# A minibinder against a TerB family protein

The target is a TerB family tellurite resistance protein from Cohaesibacter.

Target sequence: MGLFSALDRSNINIDFRDDMHAKATLITAMSALDGEISKDEIDIAPIVKALCVGLDNTDQAKDHFKSLRETYSTPEIIAAAFSYIEPEAHRTVFFAACMVTMADGFVDFDEQEALFDMATLSPALSDDIASQIVGVAGMLIKEKKHQQQKQA

Starting binder sequence: NVSIEDFKEEYEEIIEEYDDDDDNDFVKVLAAGIKFIKKNKKKASEEEMEEVIDEALEYVEENLDIEPEEIEIMKEALKFFIKLLYNQ

Every structure here, and every gain, loss or tie in binding, is computed rather than measured.

## Helix 4 and the surrounding contacts

Binder Y18, in helix 1, rests on target Q132, and binder L85, in helix 4, on target E143. Might a variant with Y to A at position 18 and L to W at position 85 be expected to bind more poorly?

Result: Yes, far poorer binding is expected. The binder docks differently, with A18 making no lasting contact and W85 against target T92. Either the lost ring or the added bulk could be responsible. The starting design remains the running best.

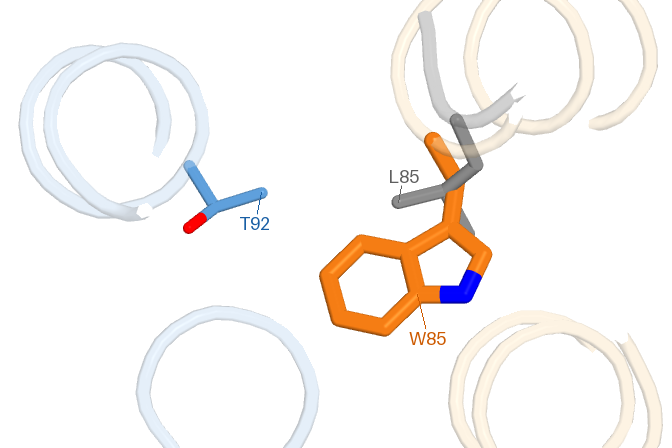
L to W at position 85 near target T92, with the old side chain gray, the new one orange and target residues blue, as in all close-ups. In every panel, a dashed line is a polar contact in that particular model; the text follows the consensus of the predictions, so the two can differ.

Binder I73 sits among target A50, L51, T92 and F95, while binder F80 meets target D43, I44, L140 and K144. Could I to H at position 73 with F to W at position 80 boost predicted affinity?

Result: No, it likely reduces binding sharply. No reliable placement emerges for the variant. A polar histidine may suit the largely nonpolar patch badly, though the two mutations cannot be judged separately.

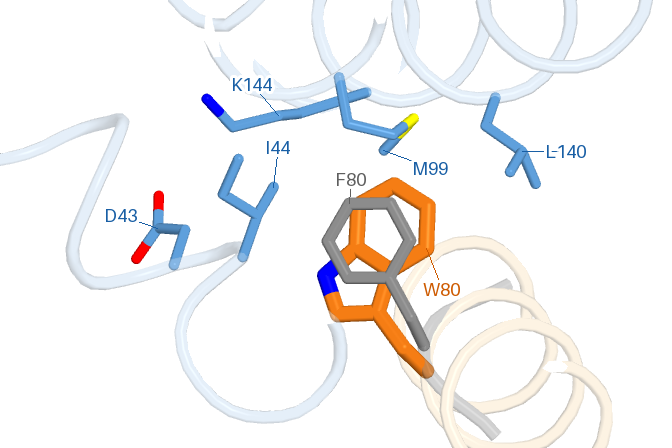
F to W at position 80, overlaid on the earlier pose, with target D43, I44, M99, L140 and K144.

Binder D22, in a loop, touches target I129, and binder I73 occupies the patch around target L51 and F95. Does D to Q at position 22 with I to F at position 73 leave predicted binding unchanged?

Result: No, predicted binding goes down. Q22 hydrogen bonds to target S126, and F73 trades target A50 for I47. Binder F26 and E67 gain contacts, but E76, A77 and F80 each lose one. The larger ring may be propping helix 4 away from the target.

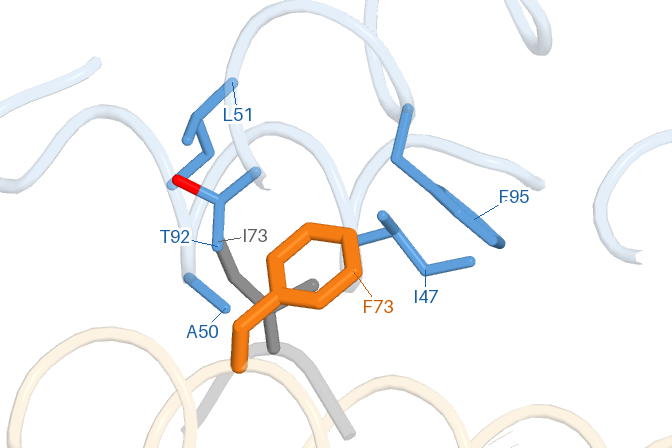
I to F at position 73, with target I47, A50, L51, T92 and F95.

Binder I34, in helix 2, lies against target M139 and L140, and binder E70 against target T92. Do I to R at position 34 and E to N at position 70 weaken the modelled interaction?

Result: Yes, they are predicted to weaken it greatly, and the binder's placement becomes uncertain. Putting a charge against two hydrophobic side chains is a plausible cause, although N70 may contribute.

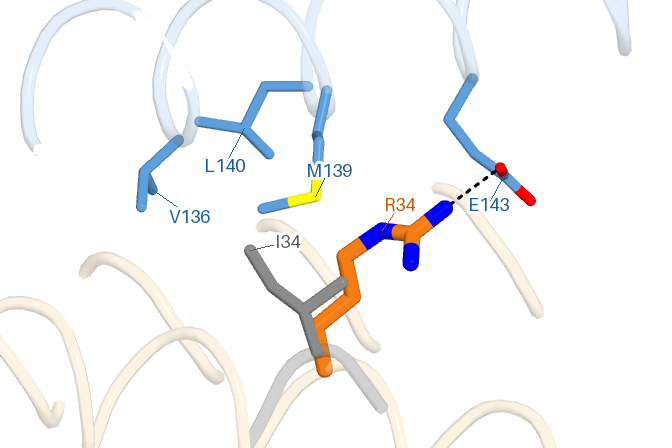
I to R at position 34, with target V136, M139, L140 and E143.

## The outer turns of helix 4

Binder E76 leans on target P46 and I47, and binder L85 on target E143. Can I order E to D at position 76 with L to M at position 85 without worrying about losing binding?

Result: No, predicted binding drops steeply. In an altered pose, D76 has no stable partner and M85 only grazes target T92. Both substitutions look mild, but aspartate favors helices less than glutamate and holds its charge closer to the backbone, which may matter beside a nonpolar surface.

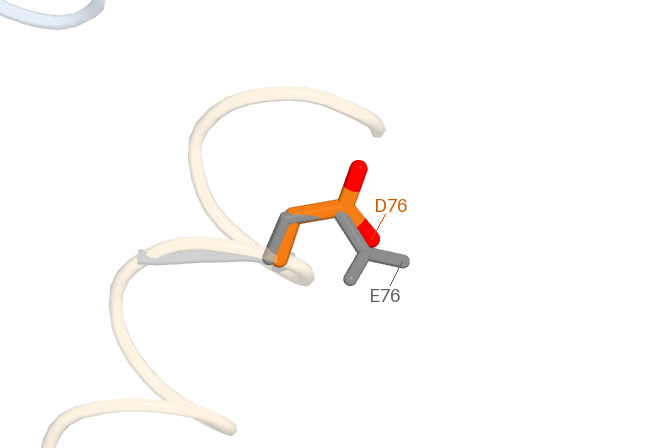
E to D at position 76, with no target residue near enough to draw.

Binder F81 covers target L140 and E143, and binder L85 also meets that glutamate. What would you expect from F to L at position 81 with L to N at position 85?

Result: Expect much weaker binding. The binder settles elsewhere, with L81 on target F95 and N85 brushing target T92. Every variant so far that replaces L85 has changed the pose, suggesting that it helps seat the helix, though it has never been changed alone.

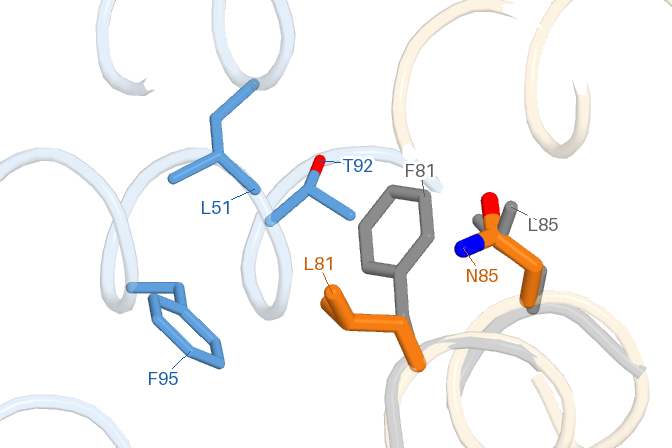
F to L at position 81 and L to N at position 85, with target L51, T92 and F95.

Binder N24 touches target I129 and hydrogen bonds to target Q132, while binder I34 sits on target M139 and L140. Might N to K at position 24 with I to Y at position 34 be expected to bind more poorly?

Result: Yes, much poorer binding is expected. The docking changes, leaving K24 just within reach of target D43 and Y34 against target A50, L51 and T92. The original site may need the asparagine's hydrogen bond, a compact side chain at 34, or both.

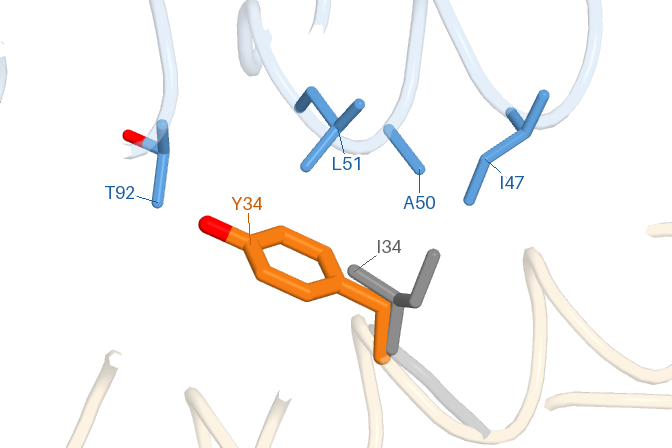
I to Y at position 34, with target I47, A50, L51 and T92.

Binder L84 lies along target K144, and the terminal binder Q88 forms a backbone hydrogen bond with target Q151. Could L to D at position 84 with Q to M at position 88 boost predicted affinity?

Result: No, binding likely falls a long way, and no dependable pose is found. Aspartate beside lysine sounds attractive, but leucine probably uses the lysine's hydrocarbon stem, which aspartate would cover poorly.

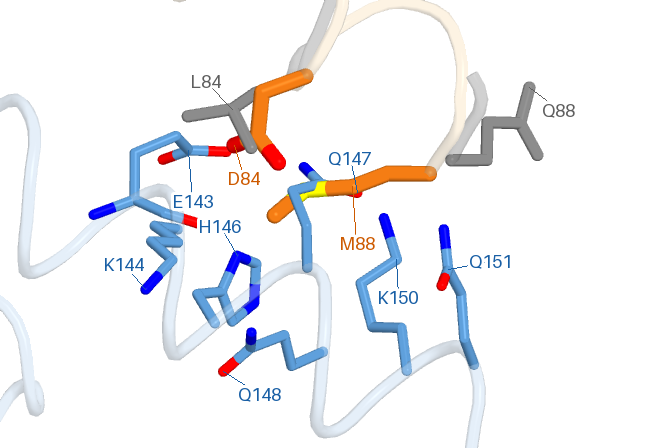
L to D at position 84 and Q to M at position 88, overlaid on the earlier pose, with target E143, K144, Q147 and Q151.

## Charges and rings along helix 4

Binder E69 forms a salt bridge with target K23 and a hydrogen bond with target T92, and binder L84 touches target K144. Does E to R at position 69 with L to D at position 84 leave predicted binding unchanged?

Result: No, predicted binding goes far down, without a trustworthy pose. Arginine would put a positive charge near the target's lysine. However, D84 also appears in the previous variant, so the cost of reversing that charge is unknown.

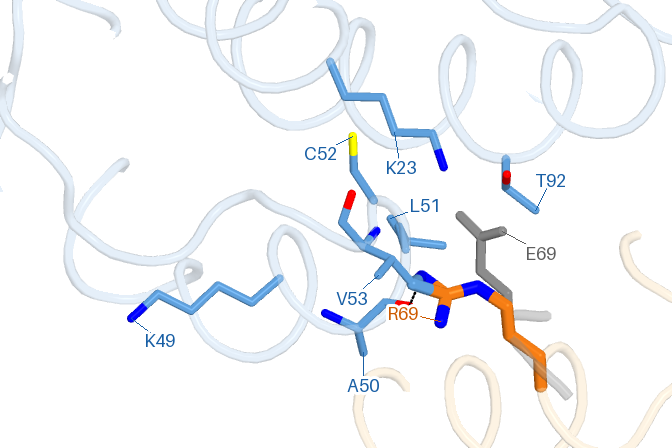
E to R at position 69, with target K23, A50, L51 and T92 among its neighbors.

Binder E76 contacts target P46 and I47, and binder F81 contacts target L140 and E143. Do E to D at position 76 and F to R at position 81 weaken the modelled interaction?

Result: Yes, the predicted weakening is severe, and the binder has no convincing placement. Arginine could in principle pair with target E143, but it gives up the ring covering L140. D76 is again a possible contributor.

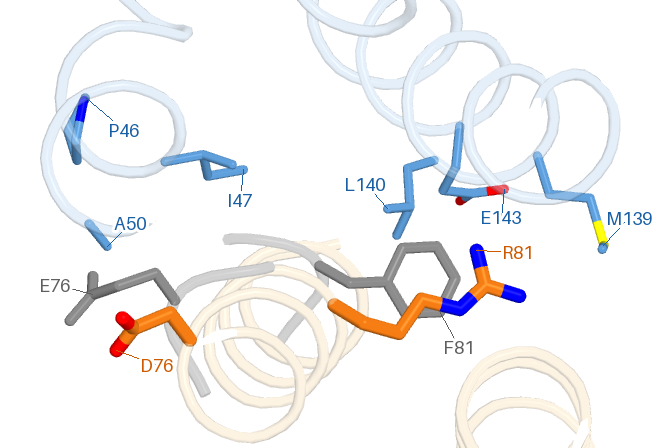
F to R at position 81 and E to D at position 76, with target P46, I47, L140 and E143 among their neighbors.

Binder F80 and F81 both touch target L140, with F80 also reaching D43, I44 and K144, and F81 reaching E143. Can I order F to L at position 80 with F to M at position 81 without worrying about losing binding?

Result: No, predicted binding drops. The binder repositions, putting L80 on target Q132 and V136, and M81 on target L51 and F95. Both replacements are hydrophobic, so the size and shape of the rings probably matter.

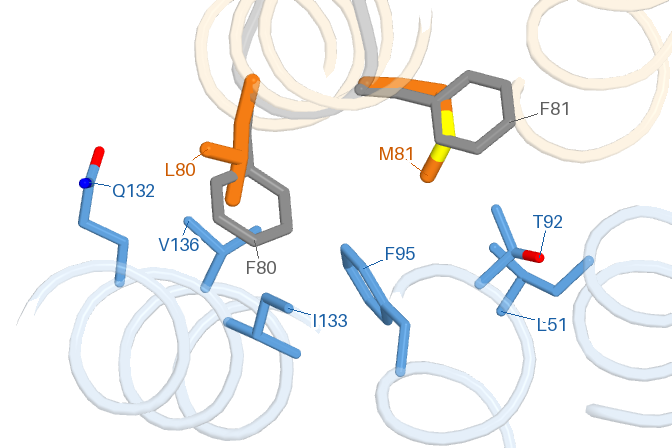
F to L at position 80 and F to M at position 81, with target L51, F95, Q132 and V136 among their neighbors.

## The nonpolar patches and nearby loops

Binder I73 contacts target A50, L51, T92 and F95, and binder Q88 has its backbone hydrogen bond with target Q151. What would you expect from I to V at position 73 with Q to N at position 88?

Result: Expect stronger binding, probably. V73 keeps target L51, T92 and F95, N88 has no persistent contact, and binder D22 gains a hydrogen bond to target S126. Considering the histidine and phenylalanine variants, position 73 seems to prefer a small aliphatic group, though N88 could share the credit. Both mutations carry forward in the new running best.

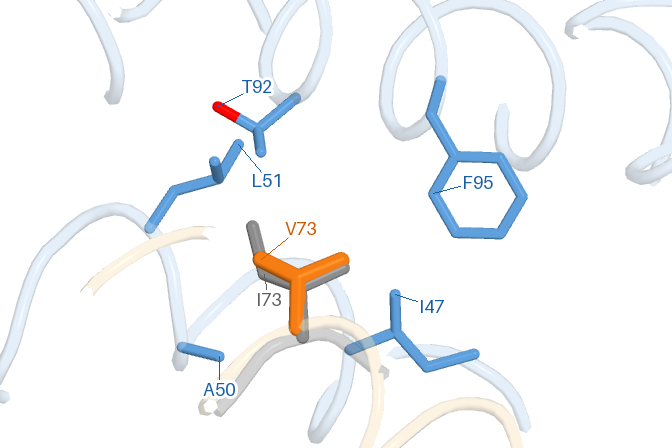
I to V at position 73, with target I47, A50, L51, T92 and F95.

Binder Y11 has no regular target contact. Binder D22 now bonds to target S126, touches I129 and lies near the similarly charged D128. Might Y to F at position 11 with D to P at position 22 be expected to bind more poorly?

Result: Yes, poorer binding is expected than for the running best. Neither new residue holds a contact. Binder E70 gains a salt bridge with target R91, but binder D20 loses its bond to target Q132, N24 leaves target I129, and A77 leaves target I47. Proline removes a repulsion but may distort the loop.

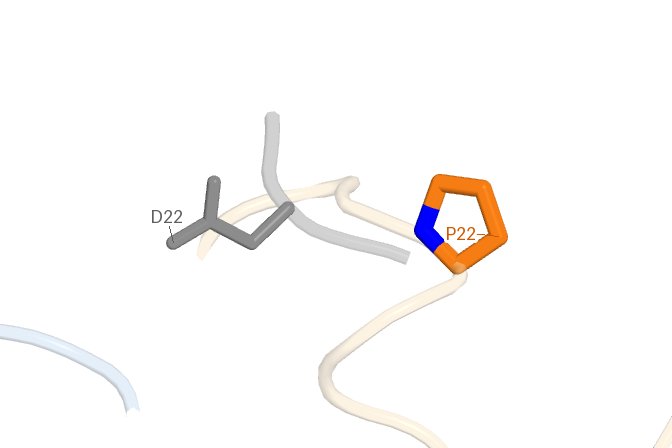
D to P at position 22, with no target residue near enough to draw.

Binder V27 nestles against target Q132, I133 and V136, while binder F80 now meets target D43, I44, I47 and K144. Could V to H at position 27 with F to T at position 80 boost predicted affinity?

Result: No, it likely reduces binding greatly. The pose shifts, neither new residue stays in contact, and the binder loop loses its hydrogen bonds to target S126 and R91. Making two hydrophobic anchors more polar probably loosens both helices.

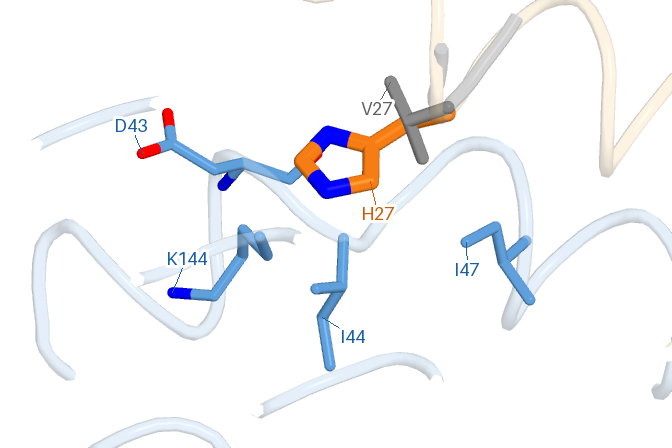
V to H at position 27, with target D43, I44, I47 and K144.

Binder E76 rests on target P46 and I47, one helical turn from binder F80 and its contacts with target D43, I44, I47 and K144. Does E to A at position 76 with F to W at position 80 leave predicted binding unchanged?

Result: No, predicted binding goes up. A76 keeps target I47. W80 hydrogen bonds to the backbone of target D43 and packs against I44, M99, L140 and K144. Tryptophan offers a broader ring and an NH donor, while alanine favors the helix and removes a charge, so either may help. The earlier loss with W80 may therefore reflect H73 or the different surrounding residues. Both mutations join the running best.

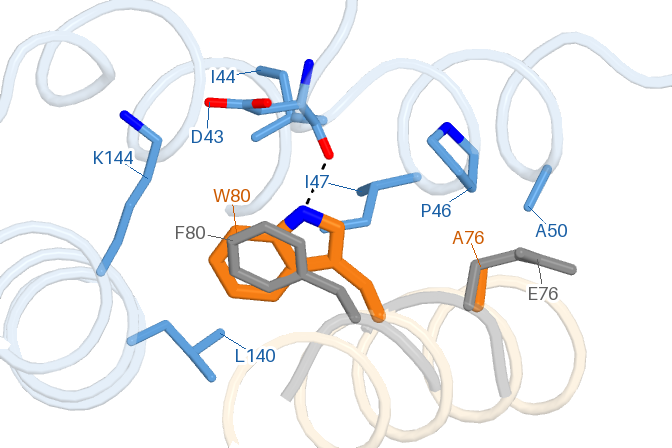
F to W at position 80 and E to A at position 76, with target D43, I44, I47, L140 and K144 among their neighbors.

Binder D19 makes no consistent target contact, and binder E67 only skims target E88. Do D to G at position 19 and E to P at position 67 weaken the modelled interaction?

Result: No, the predicted interaction is essentially unaffected. Neither new loop residue engages the target. Binder E70 gains a salt bridge with target R91, perhaps offsetting the contacts that binder D20 and D22 lose with target Q132 and I129. The running best stays as it is.

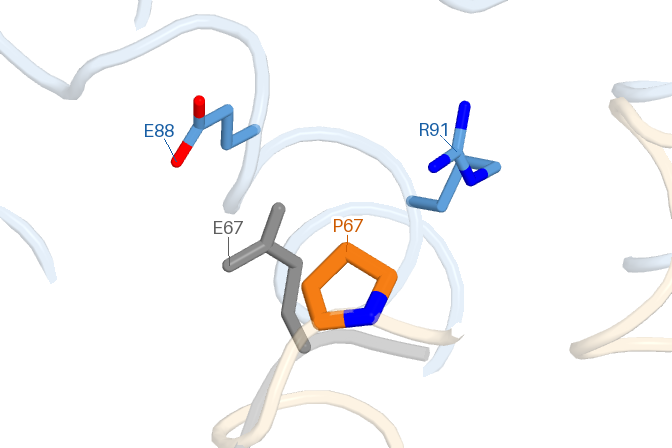
E to P at position 67, with target E88 and R91.

## What this target wants from a binder

The best design overall carries V73, A76, W80 and N88. It is predicted to bind far better than the starting design, with a confidently modelled interface.

Final binder sequence: NVSIEDFKEEYEEIIEEYDDDDDNDFVKVLAAGIKFIKKNKKKASEEEMEEVIDEALEYVEENLDIEPEEIEVMKAALKWFIKLLYNN

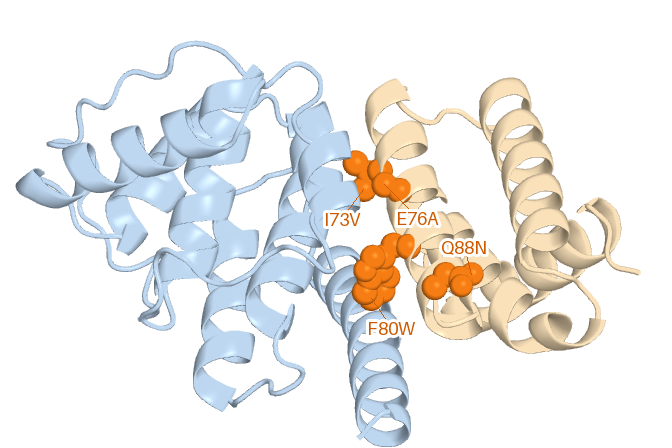
The whole final complex, with the target pale blue, the binder pale orange and side chains that differ from the start as orange spheres.

The predictions favor two binder helices presenting mostly nonpolar faces. On helix 2, binder F26, V27, L30 and I34 cover a strip that includes target F95, I133, V136, M139 and L140. On helix 4, they favor valine at 73 against target L51 and F95, alanine at 76 against target I47, and tryptophan at 80 to fill the site by target M99 and bond to the D43 backbone. Binder F81, L84 and L85 extend the packing across target L140, E143 and K144.

Polar contacts frame this core. Binder E69 pairs with target K23, binder K38 pairs with target E143, and the binder loop from D20 to N24 hydrogen bonds to target R91, S126 and Q132. Binder positions 19, 67 and 88 appear more tolerant.

The predictions disfavor polar or charged replacements for the hydrophobic anchors, rings at 34 or 73, loss of the rings at 80 and 81, aspartate at 76 or 84, and proline at 22. Because every variant changes two residues, each of these preferences is an inference from pairs.